Editing a minibinder against a Corallococcus collagen-like protein

The starting design was a 64-residue minibinder set against a collagen-like protein from Corallococcus, possibly a single domain of it.

Target sequence: MGEAGPPGVPGPQGERGEPGPKGEPGSGAPGADLYLAAHIRVIPLGGTALESGALLRAAVEAVPSEGSQTWVLKLGAGTYDLGSTGLTLKTGVYLEGSNSRVSRLVSSTGGKGTVVGAAGAGLRNLYVGNTGGGDQSVALFNTGVGFAVSDVRVEALQGKQLTAGLIYQDGASNTVSRVTVWAASDTGTVVGTHIQGSTVTVEDSRSNAQGGPGVTETLGLSVVNGGANLFRMQLGANGRESSRAFGLDVKSGNVTLVDSEAFGGGATLTAAVHAGSMEVSVRSSRLLTGASLSSFSAAYALYVDSSSTWPFGRVGVDQSSLEGFTAGMYVKSGARVRLSHSFIRPAPKVEDGATAVCVFTATDTTPTDTTPLDAQCHTPPIP

Starting binder: MYHAKIYRYDIKDNDAELVDDRELTDEEIEILEKVGVDLDYRRQRVYLFDKNGTLYMLDIEKLD

Predicted complex (target, then binder):
């Protein structure tokens, strides 16, 4: 995995994203057809970034609230600074930049987000950022159905209580494609992408978070009472001595992770994937973690616990590799896991009262010797 | 004897910068064993965090 990301990713694959020739997006993001049916308005840069932001805000405000017409507001190559107040989109409004390196939309808002989405609205080809400073720092927030995001870089920094790059909440149902999400702070909770009460499809994207000693949770992507279909993703969490760090954190919900890589490290409790309740399916993926040189860290590729609020968590893993540190997986009493056609190291840790099933699954005892796990995911006895 | 390529890893950009390429000292080997790295592998990639939270990726090869 040379220079690839958390390696976890030695790449057998081109790497994702976009990997080998990319078909047209399976995203909800409109393609060329957007221009055929839309009003298009170019938003010029002003003399300062703040003036540019004011021009953009005025343009959004000028879009008629009634009607079914789609509007594309084109941002130029420069920075549109919204100051301390975010920008709420209207139905059918798309913001489109030249590309995510040069068309930048930023704020320091402590509100819902630098951009607040709307039904049938979208973003593409731009950067959206929140520079923080308040209790909450969120770059992109959406509660609407059909809010499309593609070819966007999202960054949120320095919220005192919550820092989140991308939030989907309250029944949002969307497709996200080719998005890079970053969240970083020294305190509170830090989450790349947070999905709550919503079902989202994310593909060909990255979602990463970085914390610090004052951070309770550092999460690459988090799901609470929702769903996520995740394809060709890179999810990572560097806790930097936070209490917990998870690449993918499914507190409750139905999540599918395919052709992806997840990494968690740098926290007292860390995992590539944490599953607490409902169902998680992992297929054709690599789960990795890292250890601390200076303090204890419980580090697993897969960590499965149970909740008295919902049926015990159920996790299926197929055609995947789980490369933990303390153990390949830790399955708490009451939880259920099935591994099939997979590799795991170190050997699993399964509490009494947990259900673990392994089928055509192996661990190693040395780098060149593999040992099949028995049907209960135990290593066979050796003389 | 262990040879390591040591990378400082930037999770934000999924990027690793080679910062050292050398044999590990006996002291370093003891530290790795103390923190739980299994050095029986002939070749392995290990992710480690220092006291400042800097993430390193070590590509370690066991020599003879």
């Amino acid at each position: 995995m040379g220079e690839a990301g958390p390696p976890g990713v030695p790449g057998p694959q081109g790497e994702r994203g976009e990997p080998g020739p990319k078909g047209e997006p399976g995203s909800g993001a409109p393609g060329a057809d957007l221009y055929l049916a839309a009003h298009i308005r170019v938003i010029p840069l002003g003399g300062t970034a703040l003036e540019s932001g004011a021009l953009l805000r005025a343009a959004v405000e000028a879009v008629p609230s009634e009607g079914s017409q789609t509007w594309v507001l084109k941002l130029g190559a420069g920075t549109y600074d919204l100051g301390s107040t975010g920008l709420t989109l209207k139905t059918g409004v798309y913001l489109e930049g030249s590309n995510s390196r040069v068309s930048r939309l930023v704020s320091s808002t402590g509100g819902k987000g630098t951009v607040v989405g709307a039904a049938g609205a979208g973003l593409r080809n731009l950067y959206v950022g929140n520079t923080g400073g308040g209790d909450q720092s969120v770059a992109l927030f959406n509660t609407g159905v059909g809010f499309a995001v593609s070819d966007v870089r999202v960054e949120a920094l320095q919220g005192k209580q919550l820092t989140a790059g991308l939030i989907y909440q309250d029944g949002a149902s969307n497709t996200v494609s080719r998005v890079t999400v970053w969240a970083a702070s020294d305190t509170g909770t830090v989450v790349g992408t947070h999905i709550q009460g919503s079902t989202v499809t994310v593909e060909d994207s990255r979602s990463n978070a970085q914390g610090g000693p004052g951070v309770t949770e550092t999460l690459g992507l988090s799901v609470v009472n929702g769903g996520a279909n995740l394809f060709r993703m890179q999810l990572g969490a560097n806790g930097r001595e936070s209490s917990r760090a998870f690449g993918l954190d499914v507190k409750s919900g139905n999540v599918t992770l395919v052709d992806s890589e997840a990494f968690g490290g740098g926290a007292t409790l860390t995992a590539a994937v944490h599953a607490g309740s409902m169902e998680v399916s992992v297929r054709s993926s690599r789960l990795l973690t890292g250890a601390s040189l200076s303090s204890f860290s419980a580090a697993y590729a897969l960590y499965v616990d149970s909740s008295s609020t919902w049926p015990f968590g159920r996790v299926g893993v197929d055609q995947s590799s789980l490369e933990g540190f303390t153990a390949g997986m830790y399955v708490k009493s009451g939880a259920r896991v099935r591994l099939s056609h997979s590799f795991i190291r170190p050997a699993p840790k399964v509490e009494d009262g947990a259900t673990a099933v392994c089928v055509f699954t192996a661990t190693d005892t040395t780098p060149t010797d593999t040992t099949p796990l028995d049907a209960q995911c135990h290593t066979p006895p050796i003389p | 004897m262990y040879h390591a390529k040591i990378y400082r890893y930037d999770i934000k950009d999924n990027d690793a910068e080679l910062v050292d390429d050398r044999e590990l000292t006996d002291e370093e080997i003891e530290i790795l064993e103390k923190v739980g790295v299994d050095l029986d592998y002939r070749r392995q990639r290990v992710y480690l965090f220092d006291k400042n939270g800097t993430l390193y990726m070590l590509d370690i090869e066991k020599l003879d």

The binder's third strand paired with the target's backbone, Tyr47 and Phe49 hydrogen bonding to target Ala291, and Phe49 also to Leu293. Binder Tyr47, Phe49 and Leu55 gathered around target Phe263. A binder loop carrying Ile11 and Lys12 lay over target Trp182, while binder Val37 reached target Phe325 and binder Tyr41 met target Arg345 and Asp364.

All structures and effects on binding were computed, and none was measured. Each mutant was built on and compared with the best design so far, called the reference.

Mutant 1. I11D/K12R changed two loop residues. Ile11 had rested against target Trp182, Gly236, Ala237, Asn238 and Phe263, and Lys12 had touched target Trp182, formed a salt bridge with Glu155 and hydrogen bonded through its backbone to Arg206. Predicted binding was essentially unchanged, and the reference stayed. The binder moved, with Asp11 trading the nonpolar contacts for a hydrogen bond to target Asn238. Arg12 kept the salt bridge and ring contact but lost the backbone bond. Gains and losses may have cancelled.

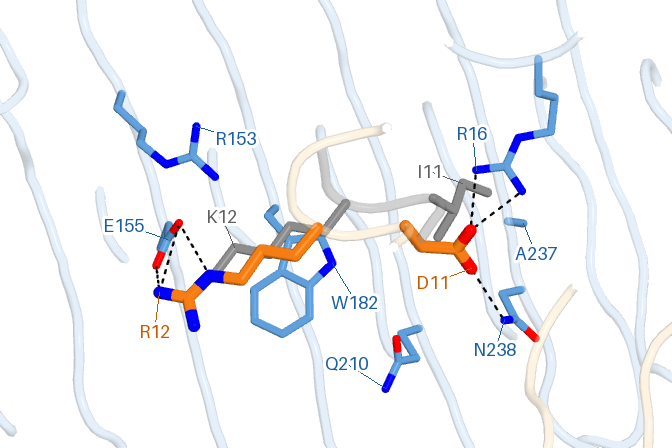
I11D/K12R near target Arg153, Glu155, Trp182 and Asn238, with old side chains gray, new ones orange and target residues blue. Each close-up shows one of several predicted models, with close polar atoms joined by dashes; the text follows the consensus of the predictions, so the two can differ.

Mutant 2. D13L/V35Y replaced a loop aspartate that grazed target Arg153 and Arg206, and a helix valine that touched target Leu293. The mutant ranked far lower and was dropped. The model could not place the binder reliably, so no contacts explained the result. Crowding by tyrosine was one possibility, but neither edit was tested alone.

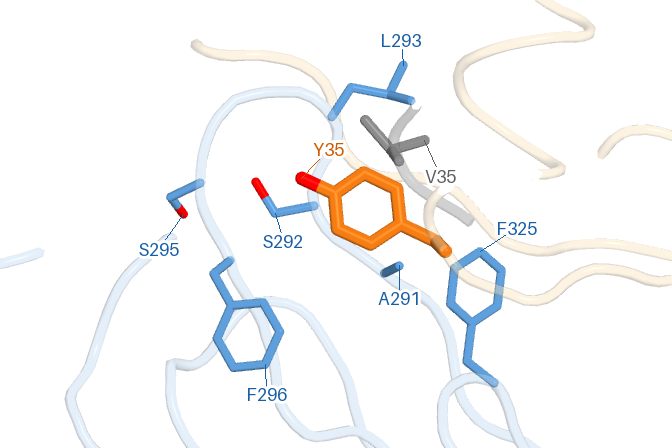
V35Y beside target Ala291, Leu293, Phe296 and Phe325.

Mutant 3. In I11Q/D13E/D38N, Ile11 had covered the target patch from Trp182 to Phe263, Asp13 had only skimmed the target's arginines, and Asp38 had lacked a lasting partner. The edits were predicted to boost binding, and this became the reference. Gln11 touched target Trp182 and hydrogen bonded to Asn208, to the Gly236 backbone and, through its own backbone, to Arg206. Glu13 formed a salt bridge with target Arg153, Asn38 brushed Thr366, and binder Asn14 moved from target Gln234 to Arg206. Glutamate's extra reach and glutamine's amide plausibly suited this polar surface, though the credit could not be divided.

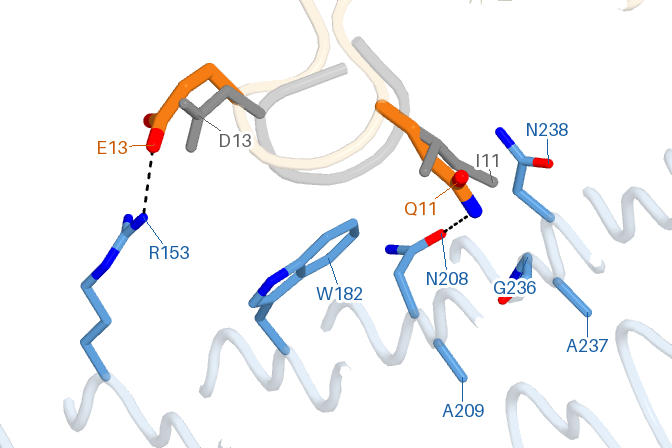
I11Q/D13E among target Arg153, Trp182, Asn208, Gly236 and Asn238.

Mutant 4. K12E/N14H/L48F altered the lysine paired with target Glu155, the asparagine against target Arg206 and a third-strand leucine against target Leu293. By the model, the mutant was far less likely to bind, and it was discarded. No dependable placement emerged. Glu12 would have put a negative charge beside target Glu155, a plausible cost, but the other edits could also have contributed.

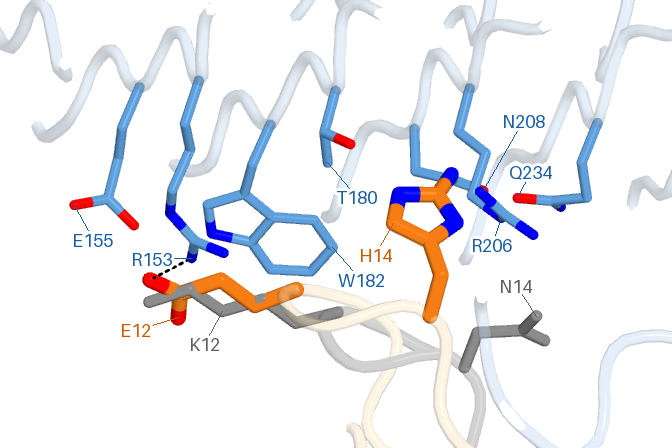
K12E/N14H near target Arg153, Glu155, Trp182, Arg206 and Gln234.

Mutant 5. N14Y/Y47I/L48R replaced Asn14, next to target Arg206, and two strand residues. Tyr47 had touched target Phe263 and paired with the Ala291 backbone, and Leu48 had met target Leu293. Predicted binding was weaker, so the reference held. Tyr14 reached target Arg206 and Gln234, Ile47 touched Phe263 and Leu288 but lost the backbone pairing, and Arg48 stayed on Leu293. Binder Gln11 and Lys12 lost their backbone bonds to target Arg206, although Gln11 gained a bond to Ala209 and Glu13 a salt bridge to Arg101. Lost backbone bonds and a charge beside a leucine may have outweighed the gains.

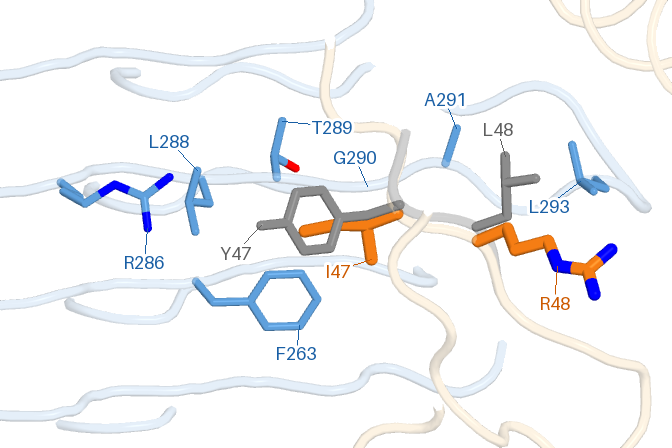
Y47I/L48R beside target Phe263, Leu288, Ala291 and Leu293.

Mutant 6. K12R/R42P changed the lysine lying between target Glu155 and Trp182, and a loop arginine with no consistent target contact. The predicted effect was positive, and both edits were carried forward. Arg12 kept lysine's contacts and added a backbone hydrogen bond to target Arg153, despite their like charges. Pro42 and binder Tyr41 both met target Pro367, while binder Gln11 let go of Trp182 and Asn208. Proline may have stiffened its loop and added nonpolar contact. K12R had brought no net gain in mutant 1, but neither edit was isolated.

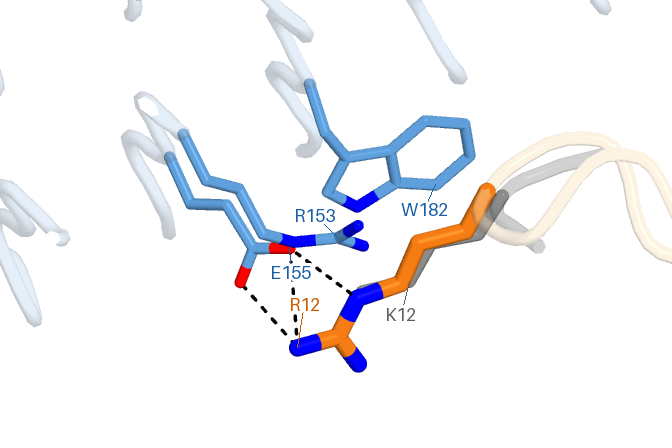
K12R with target Arg153, Glu155 and Trp182.

Mutant 7. N52P changed a loop residue whose backbone hydrogen bonded to target Arg240. It was predicted to diminish binding and was not kept. Pro52 preserved that bond, and binder Gln11 regained bonds to target Asn208 and Gly236. The contacts did not account for the decline, though proline may have strained this turn.

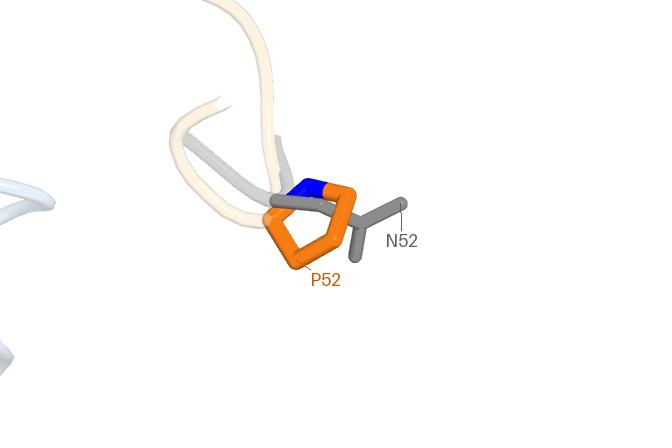
N52P, with no target residue near enough to be drawn.

Mutant 8. L55K put a charge on the fourth strand, where leucine had leaned on target Phe263. The mutant ranked level with the reference, which was retained. The binder settled differently, but Lys55 still touched target Phe263. Lysine's long hydrocarbon stem probably stood in for leucine.

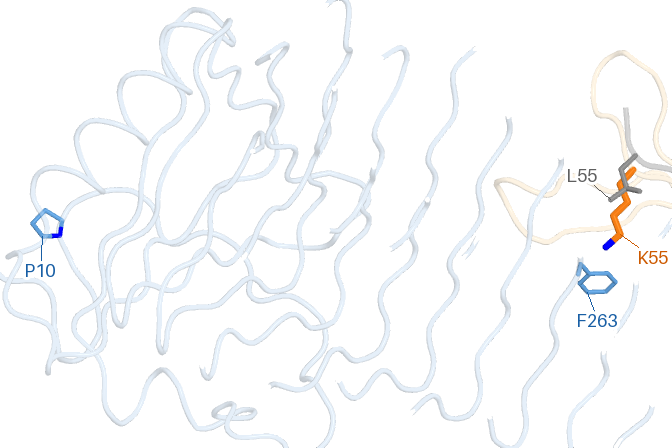
L55K next to target Pro10 and Phe263.

Mutant 9. E13W/R45W replaced the glutamate that bridged to target Arg153 while lying near Glu155, and a strand arginine that touched target Gly8. The predicted effect was neutral, and neither edit was adopted. Trp13 lay against target Arg153, Trp45 met target Val9, and binder Gln11 returned to target Trp182. An aromatic ring against arginine, with relief from Glu155 repulsion, may have made up for the salt bridge.

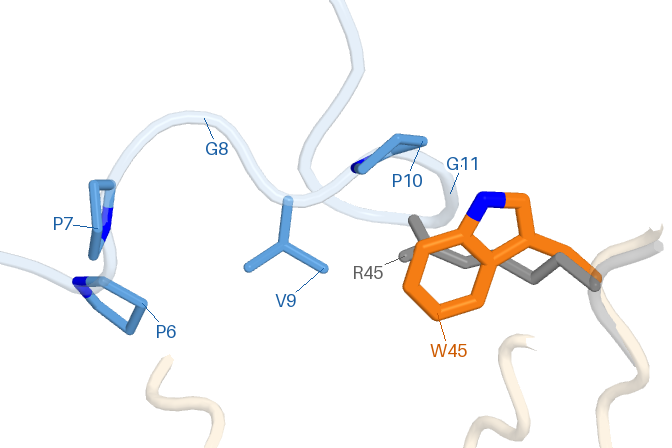
R45W beside the target segment from Pro6 to Gly11.

Mutant 10. R12M/L48I exchanged the arginine engaged with target Arg153, Glu155, Trp182 and Arg206, and the leucine on target Leu293. Predicted binding was much weaker, and the reference stood. In a displaced binder, Met12 still touched target Glu155 and Trp182 and bonded to Arg206, but the salt bridge and the backbone bond to Arg153 were gone. Ile48 stayed on target Leu293, and binder Ile31 and Val35 gained contacts nearby. As in mutant 4, losing the positive charge was a likely cause, but both mutants also changed position 48.

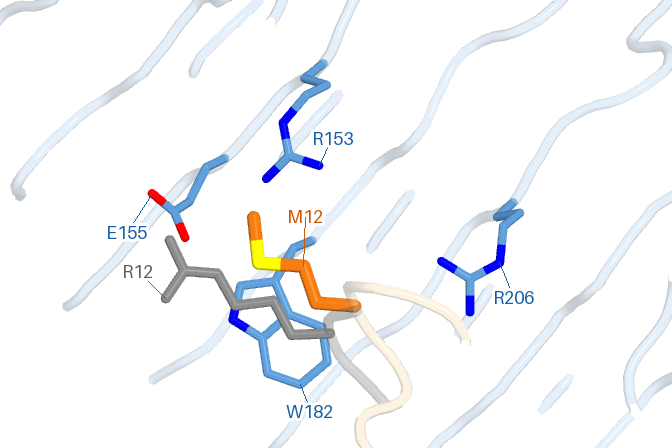
R12M among target Arg153, Glu155, Trp182 and Arg206.

Mutant 11. L48F, alone this time, enlarged the side chain facing target Leu293. It ranked lower and was set aside. Phe48 kept that contact, and binder Ile31, Val35 and Val46 newly touched target Leu293, Ala291 and Phe325, respectively. The added contacts did not explain the loss. Since arginine and isoleucine had also appeared in lower-ranking mutants, leucine's shape may simply have fitted best.

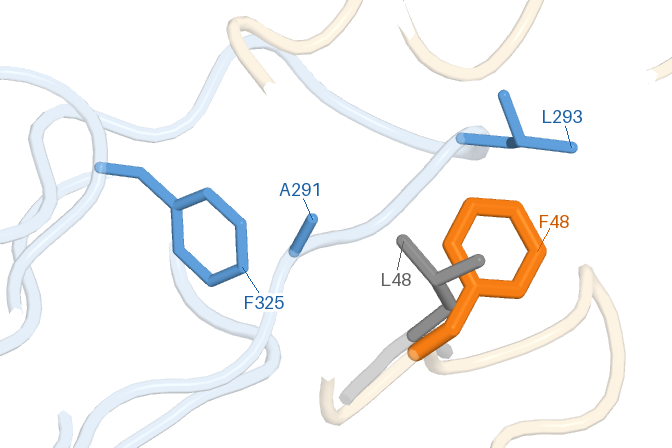
L48F near target Ala291, Leu293 and Phe325.

Mutant 12. K51F replaced a loop lysine in faint contact with target Glu241 and Ser294. The predicted effect was negative, leaving the reference in place. Phe51 lay against target Leu293 and Ser294, binder Leu48 reached target Ala291, and binder Gln11 recovered Trp182 and Asn208. These gains left the result unexplained, although a loose attraction between lysine and target Glu241 may have been lost.

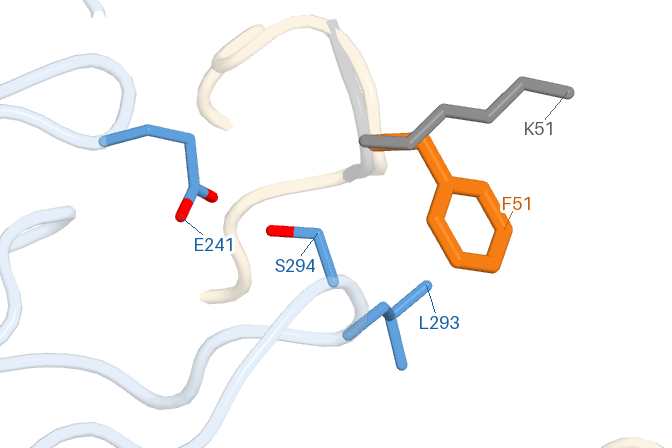
K51F beside target Glu241, Leu293 and Ser294.

Mutant 13. F49I changed the strand residue that paired with the backbone of target Ala291 and Leu293 and touched Asn238, Phe263, Gly265, Gly266 and Gly290. By the model, this mutant was more likely to bind, and it became the reference. Ile49 kept the pairing and the contacts with target Asn238, Phe263 and Gly265. The binder repositioned, and its Val35 left target Leu293. Despite fewer contacts, the smaller, strand-favoring isoleucine may have let the paired strands seat better.

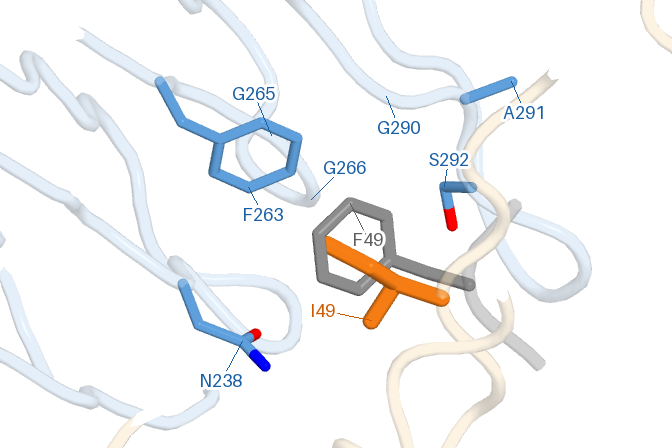
F49I among target Asn238, Phe263, Gly265, Gly266, Gly290 and Ala291.

The best design overall carried I11Q/K12R/D13E/D38N/R42P/F49I. It ranked far higher than the start, with a confidently modelled interface.

Final binder: MYHAKIYRYDQRENDAELVDDRELTDEEIEILEKVGVNLDYPRQRVYLIDKNGTLYMLDIEKLD

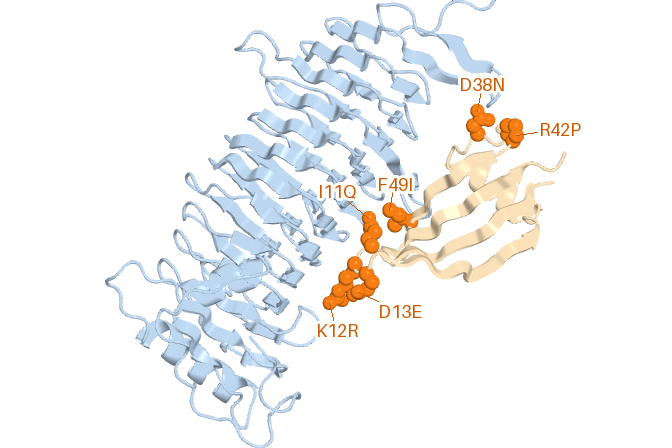
The whole final complex, with the target pale blue, the binder pale orange and side chains differing from the start as orange spheres.

For this target, the predictions favored a binder strand paired with target Ala291 and Leu293, with binder Tyr47, Leu48 and Ile49 covering target Phe263, Leu288 and Leu293. Isoleucine was preferred to phenylalanine at binder position 49, and position 55 accepted leucine or lysine against target Phe263.

In the binder's polar loop, they favored a long, positive side chain at 12 for target Glu155 and Trp182, glutamine at 11 near target Asn208, and glutamate at 13 for target Arg153, where tryptophan also seemed tolerable. Binder Tyr41 and Pro42 suited target Pro367. These preferences came from combined edits and were less certain.

The predictions argued against phenylalanine at binder position 48 or 51 and proline at 52. With less certainty, they also disfavored removing the positive charge at 12, enlarging Asn14 or Val35, and disturbing the strand pairing at 47. Extra contacts alone were a poor guide to stronger predicted binding.